Nanobody design against the protein ApaG

Target, ApaG: MDVSQPRIQIQVHTKYVEEQSNPELARYIFAYIITIKNHSSESVQLLSRRWLITDANGKQISVEGDGVVGQQPFIDAGDEYTYSSGTALDTPVGVMQGQYIMHDAQGKEFVVEIEPFRLAVPNILN

Starting nanobody (VHH): QVQLVESGGGLVQPGGSLRLSCAASGFISDILLMGWYRQAPGKQRELVARFIVDGSIDYADSVKGRFTISGDNAKNTVYLQMNSLKPEDTAVYYCNAMKVPWDINSPGRHYWGQGTQVTVSS

Structure prediction before any mutation:
Amino acid sequence: MDVSQPRIQIQVHTKYVEEQSNPELARYIFAYIITIKNHSSESVQLLSRRWLITDANGKQISVEGDGVVGQQPFIDAGDEYTYSSGTALDTPVGVMQGQYIMHDAQGKEFVVEIEPFRLAVPNILN
Amino acid sequence: QVQLVESGGGLVQPGGSLRLSCAASGFISDILLMGWYRQAPGKQRELVARFIVDGSIDYADSVKGRFTISGDNAKNTVYLQMNSLKPEDTAVYYCNAMKVPWDINSPGRHYWGQGTQVTVSS
């Protein structure tokens, strides 16, 4: 049993952004809203993120960078941090997944996995 | 631009109730979140309750069962019904909304109201 890492919960919500999209040019814009919940007894800091984005043709894009939306927030014990950002797909469906790199209260690095989540244009009927 | 206008704050005795309102105006079609935060003296601003664009609602654990967020889409307004108020609920309550990023490489924009004071005191 390893209890040395803080318990972090990731919640994701998505939205197809029709007004910024152009299906005729194979451009599908999605916003994603992420809430990072610190269920541990100590403060943590988000340092960087890594994304793998896969479209319906199997094309993959990797994105890495410091922070999220220009910030490296501290998230106090029992607190949360919510942000949104966006991505473009060439197809009306795709998947995102990745990792956050964080520091615990002692400055030790740890990784939080972000389970795959779907990006999809709504109202897809057979 | 989005403008947020709060109302309904005031002084109330412990165990009492208040209802806060937040009316949104301007370019509101792209709102992803809308809800309430609060900040007590000497403390950081914290979430109270919010709507998410997919219909989900989040509450802080400290207010579950006592506070209820609701909305009126025709008026672009969210409400916070606060029941069984306690002295620790004393804070400035802020309405918040977050919009879709203007550009996919830009952060989503947060909008804040001016805040409304809630004081729970005998």

The site lies mostly on ApaG's β-strands, taking in H13 and K15, I29 to T35, and E80 to A88, with V69 in a nearby loop. At the start, the nanobody's CDR1 rests L32 on target K15 and I33. Its CDR2 meets target H13 through I52 and D54, and target T35, E80 and T82 through R50. Its CDR3 lies along the target strand around S84.

Residues are numbered sequentially along each chain, not by an antibody scheme. Every structure here is a prediction, and every binding outcome is computed from such structures rather than measured. Each design is made from the best design so far and compared with it.

1. L33→A in CDR1 is predicted to bind worse than the starting design. The leucine only grazes target I33 and T82, yet with alanine the nanobody cannot be placed with confidence. Such light contacts do not explain the loss; the leucine may help support its own loop.

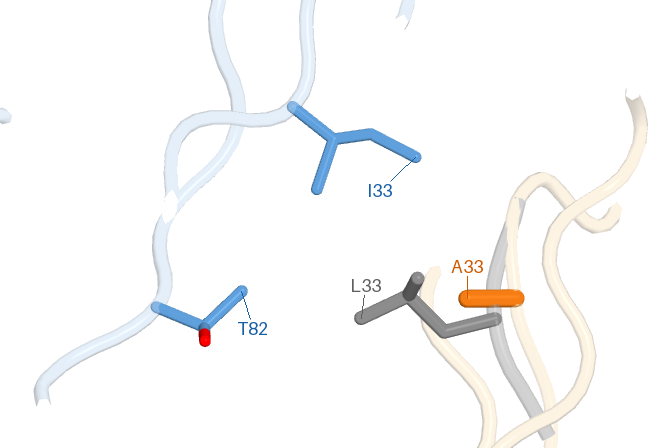
Binder L33→A beside target I33 and T82, with the old side chain gray, the new one orange and target residues blue. Dashes in these pictures mark polar contacts in a single prediction; a bond that most other predictions lack is treated as absent in the text.

2. L32→Q in CDR1 gives a large predicted loss. Leucine lies against target K15 and I33, whereas the glutamine variant has no reliable pose. An isoleucine and the hydrocarbon stem of a lysine offer a greasy surface, which probably suits leucine better than a polar amide.

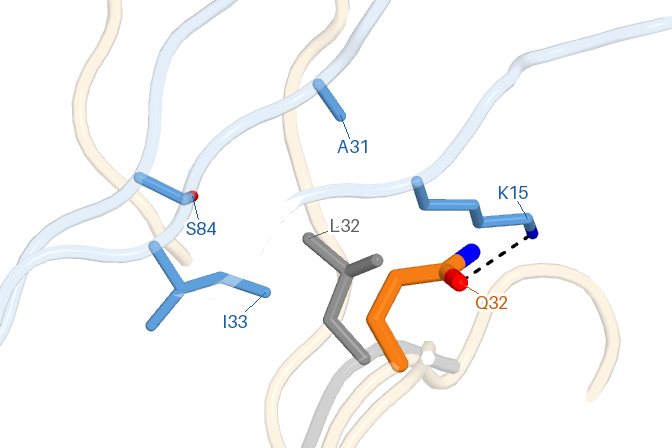
Binder L32→Q near target K15, A31, I33 and S84.

3. D54→E in CDR2 is expected to reduce affinity. Aspartate both hydrogen-bonds to target H13 and sits against it; with glutamate, the binding arrangement is uncertain. Since the charge is kept, the extra methylene may carry the carboxylate too far to meet the histidine well.

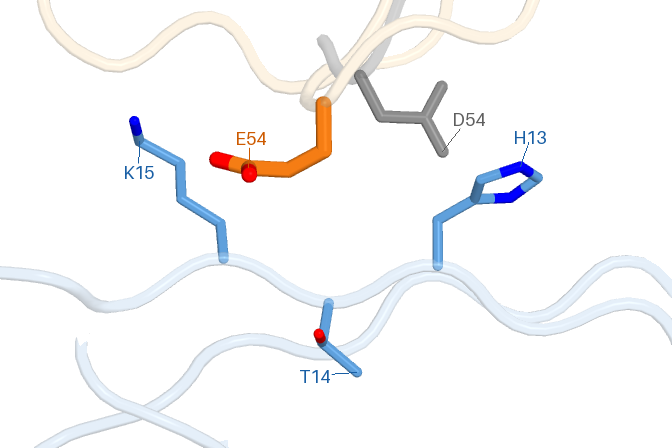
Binder D54→E beside target H13, T14 and K15.

4. D30→K/L33→A/P107→I is predicted to bind worse. Beforehand, binder D30 sits near the like-charged target E19, L33 brushes target I33 and T82, and P107 in CDR3 rests on target V69. Lysine might seem a good partner for E19, but no dependable pose emerges to show it. L33→A is already unfavorable alone, so the other two mutations cannot be judged.

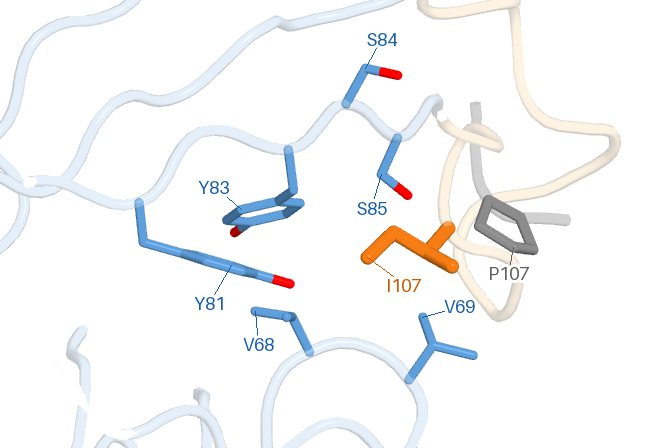
Binder P107→I with target V68, V69, Y83 and S84.

5. P107→L in CDR3 brings a large predicted gain. Where proline meets only target V69, leucine also reaches Q71 and Y83, probably burying more nonpolar surface between the target's loop and strand. Nearby, binder P101 gains contact with target S84, and binder S106 forms a backbone hydrogen bond to target S85, perhaps because the loop is freed from proline's constraint. This becomes the best design so far, and L107 is carried forward.

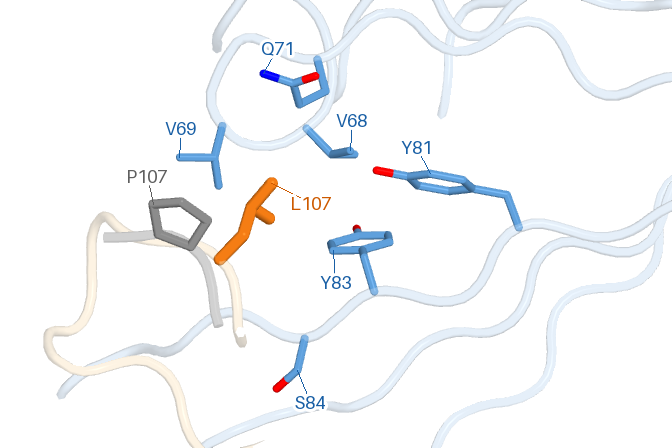
Binder P107→L among target V69, Q71 and Y83.

6. D30→S/D54→R/G108→K is expected to reduce affinity sharply. No trustworthy pose results, so only the old contacts offer clues. Serine removes the acid near target E19, arginine replaces the short partner of target H13, and lysine adds bulk where binder G108 pairs backbone to backbone with target S84. Either of the last two could be disruptive, but neither is isolated.

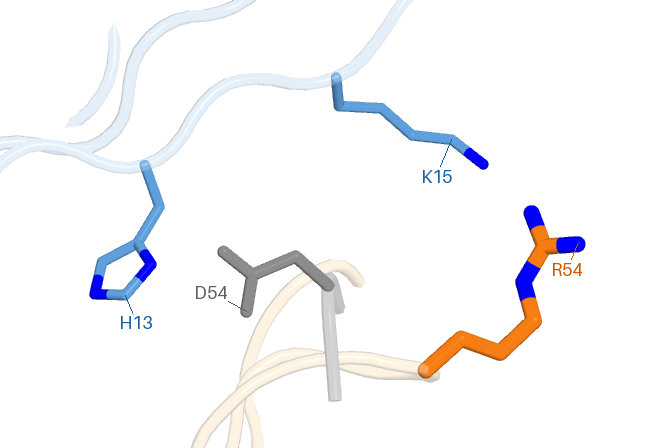
Binder D54→R, laid onto the earlier design's pose, near target H13 and K15.

7. With D54→G/S56→N/L107→M, the nanobody is predicted to bind much worse. Glycine removes the side chain bonded to target H13, which binder S56 only skims, and methionine puts a more flexible chain where leucine meets target V69, Q71 and Y83. The new complex is too uncertain to read, and the cost could arise at either patch.

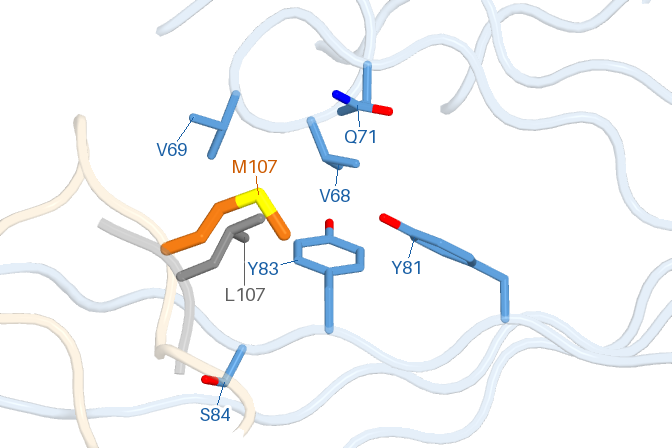
Binder L107→M with target V69, Q71 and Y83.

8. D30→N/W102→F/L107→D produces a large predicted loss. Binder N30 makes only glancing contacts, and F102, like the tryptophan, hardly reaches target Q20. Aspartate at 107 keeps target V69 but gives up Q71 and Y83, while binder M98 and P101 lose their packing on target I33 and S84, respectively. A short, charged group in a largely nonpolar patch is a plausible cause, though it is not tested alone here.

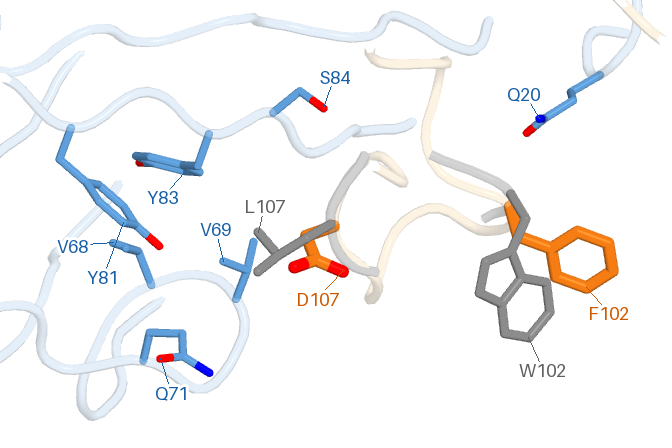
Binder L107→D and W102→F with target Q20, V69, Q71 and Y83.

9. S56→N/D58→N/I104→L is predicted to bind far worse. In CDR2, N56 now presses on target H13, and position 58 has no steady target contact before or after. In CDR3, L104 keeps the isoleucine's contacts with target I29, G86 and T87 and adds A88. Packing increases, so the contacts do not explain this result.

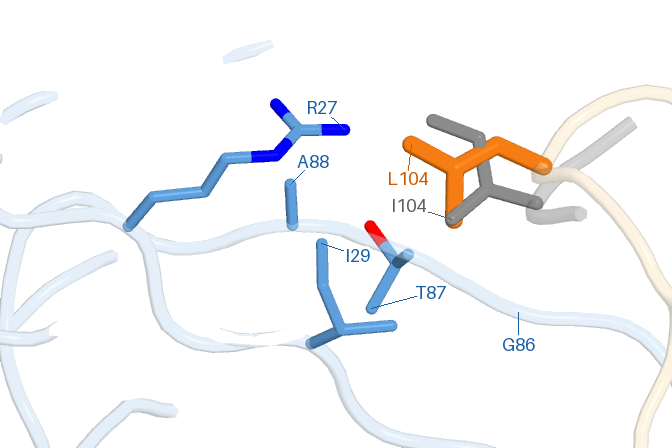
Binder I104→L near target I29, G86, T87 and A88.

10. I52→Q in CDR2 is expected to reduce affinity greatly. Glutamine stays against target H13 and adds a hydrogen bond to it. Binder L32 and V53 gain some packing, but binder R50 loses its hydrogen bond to target T35, and I104 leaves target I29. The new bond apparently cannot repay those losses and the cost of stripping water from an amide.

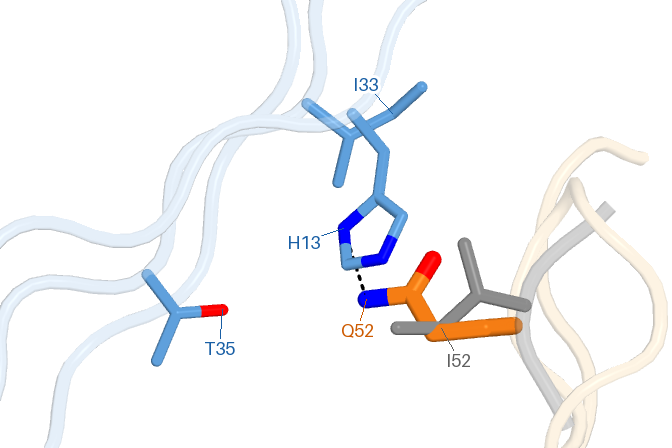
Binder I52→Q beside target H13, I33 and T35.

11. L107→E leads to a large predicted loss. Glutamate still touches target V69 and hydrogen-bonds to the backbone of V69 and G70, but leucine's packing on Q71 and Y83 is gone. Binder M98, P101 and I104 also shed contacts, though L32 and V100 pick up target A31. This single mutation suggests that nonpolar packing is worth more here than added hydrogen bonds.

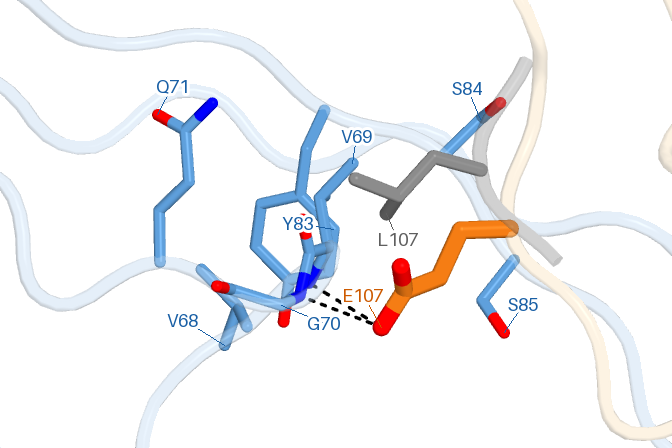
Binder L107→E with target V69, G70, Q71 and Y83.

12. M98→L in CDR3 is expected to enhance affinity. Leucine keeps methionine's contacts with target Y83 and S84 and drops the one with I33. No new contact explains the gain; a less flexible side chain may settle against the strand at lower cost. L98 joins L107 in the best design so far.

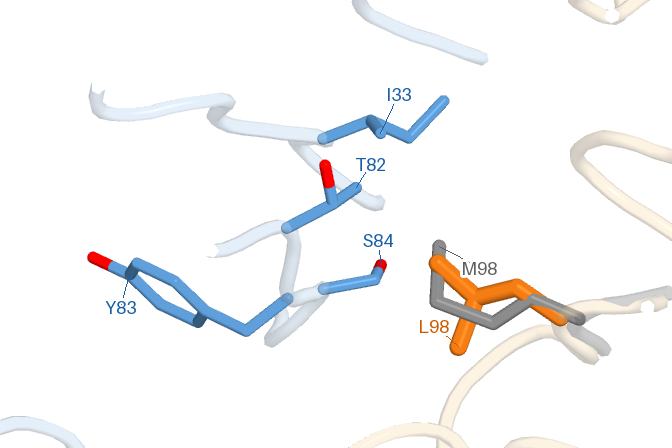
Binder M98→L near target I33, T82, Y83 and S84.

13. D30→A/I104→V/N105→G gives a predicted loss. Alanine removes the charge near target E19, the smaller valine holds target I29 and T87 but loses G86, and G105 makes only faint contacts. Binder K99 and G108 gain backbone hydrogen bonds to target S84 as P101 loses its packing there. Thinner CDR3 packing may be responsible, but the mutations cannot be separated.

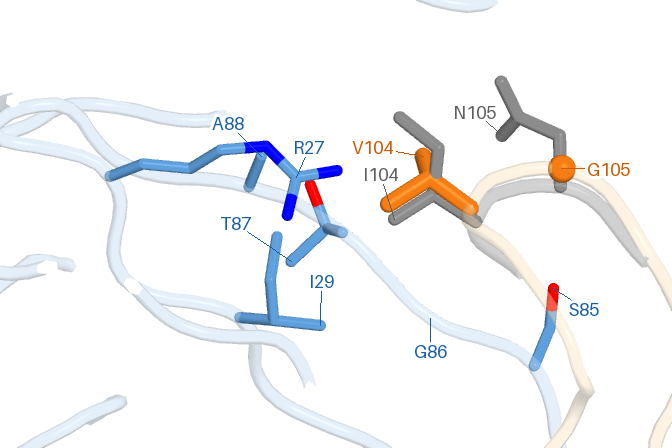
Binder I104→V and N105→G with target I29, S85, G86 and T87.

14. D30→Y in CDR1 is predicted to bind worse. Tyrosine trades the like-charge pairing with target E19 for packing against it, and binder L33 closes onto target I33. These changes look favorable and leave the loss unexplained, unless the bulky ring hinders the glutamate's access to water.

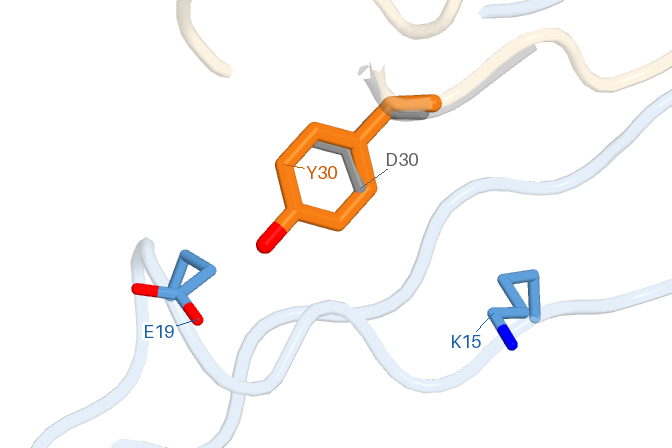
Binder D30→Y beside target K15 and E19.

15. D30→G leaves predicted binding about the same. Glycine removes the acid near target E19 and makes no lasting contact of its own, which suggests that the repulsion costs little. The best design so far keeps D30.

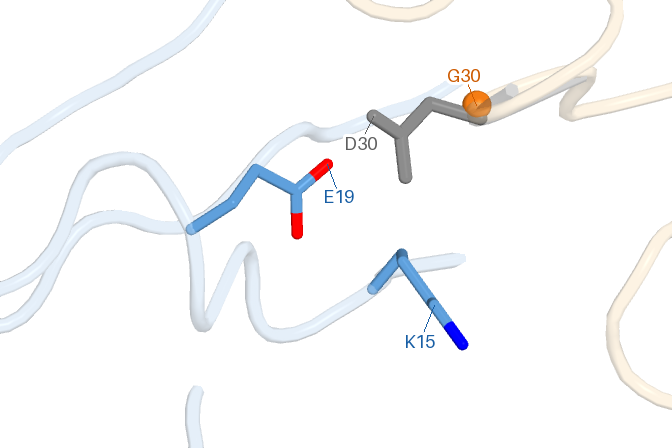
Binder D30→G beside target K15 and E19.

16. For L32→I/V53→Y/N105→T, the predicted loss is large. Binder I32 retains target K15 and I33, and T105 remains marginal at target V69. Y53 keeps valine's contact with target K15 and extends to T14, hydrogen-bonding to its backbone. However, binder D54 loses packing on target H13, L107 loses target Q71, and R50 comes near the like-charged target K37. The larger ring may displace its neighbors, though its effect is not isolated.

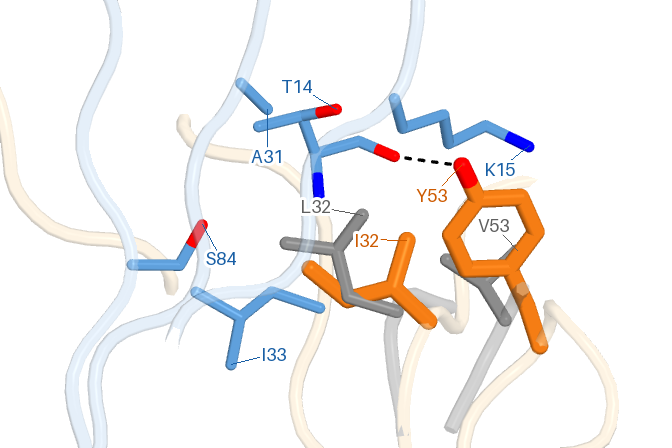
Binder L32→I and V53→Y with target T14, K15, A31 and I33.

17. L33→Y/D54→P/L98→V is expected to reduce affinity steeply. Tyrosine leans on target I33, but proline abandons target H13, and valine loses target Y83 and scarcely reaches S84. The nanobody shifts: its D58 now bonds to target Q11 and H13, while its R50 loses both the hydrogen bond to target T35 and the salt bridge to E80. The new contacts seem a poor substitute for the old.

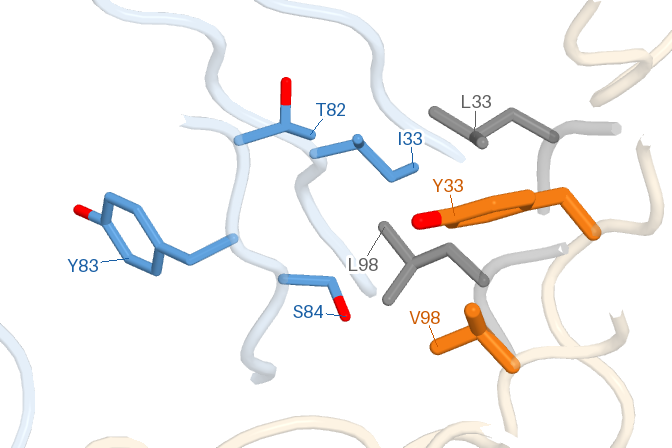
Binder L98→V and L33→Y near target I33, T82, Y83 and S84.

18. K99→T/N105→G/S106→G, all in CDR3, is predicted to bind better. T99 makes a backbone hydrogen bond to target S84 where lysine has no steady contact, G105 skims target V69, S85 and G86, and G106 preserves the backbone bond to S85. Binder P101 and W102 lose their bonds to target Q20, and P101 its packing on S84. The glycines may help the loop follow the strand, but no single mutation earns the credit: G105 and a backbone bond from position 99 also appear in design 13, a predicted loss. All three mutations are kept.

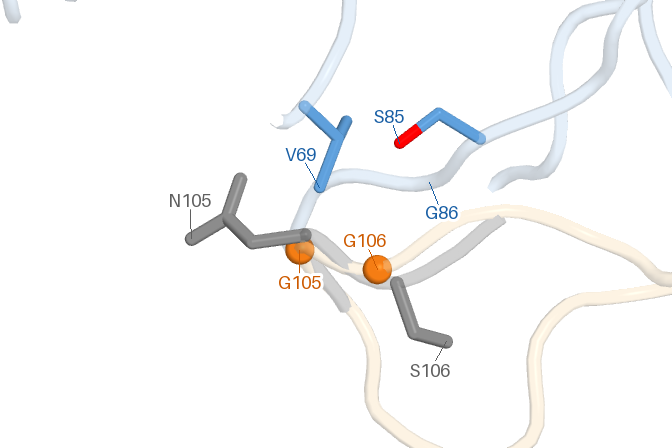
Binder S106→G and N105→G beside target V69, S85 and G86.

Design 18 is the best overall. It carries M98→L/K99→T/N105→G/S106→G/P107→L, all in CDR3, and is predicted to bind far better than the start, with a confidently modelled interface.

Final nanobody: QVQLVESGGGLVQPGGSLRLSCAASGFISDILLMGWYRQAPGKQRELVARFIVDGSIDYADSVKGRFTISGDNAKNTVYLQMNSLKPEDTAVYYCNALTVPWDIGGLGRHYWGQGTQVTVSS

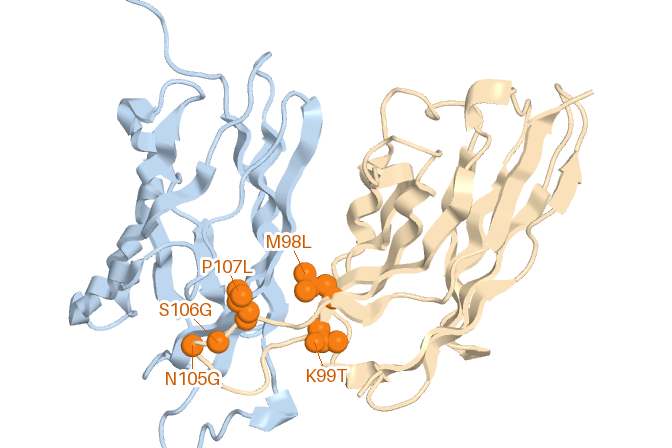
The final complex, with ApaG pale blue, the nanobody pale orange and side chains that differ from the start as orange spheres.

The predictions favor a CDR3 that hydrogen-bonds through its backbone to target S84 and S85, from binder positions 99, 106 and 108, with nonpolar side chains alongside. The clearest preference is leucine at binder 107, against target V69, Q71 and Y83, followed by leucine at 98, against target Y83 and S84. Binder T99, G105 and G106 are favored as a set. Binder I104 stays on target I29 and T87, though its alternatives are tested only in combination.

Elsewhere, the predictions favor keeping the starting residues: a nonpolar binder L32 on target K15 and I33, L33 next to it, and a nonpolar I52 and short, acidic D54 at target H13. Binder R50 is never mutated, but disturbances around it accompany several large predicted losses, so its links to target T35, E80 and T82 look worth preserving. Removing the charge at binder 30 brings no predicted benefit. The changes to avoid in the binder are an acid at 107, glutamine at 32 or 52, alanine at 33, a longer side chain at 54 and tyrosine at 30. An added hydrogen bond is no assurance of a predicted gain when existing packing is lost with it.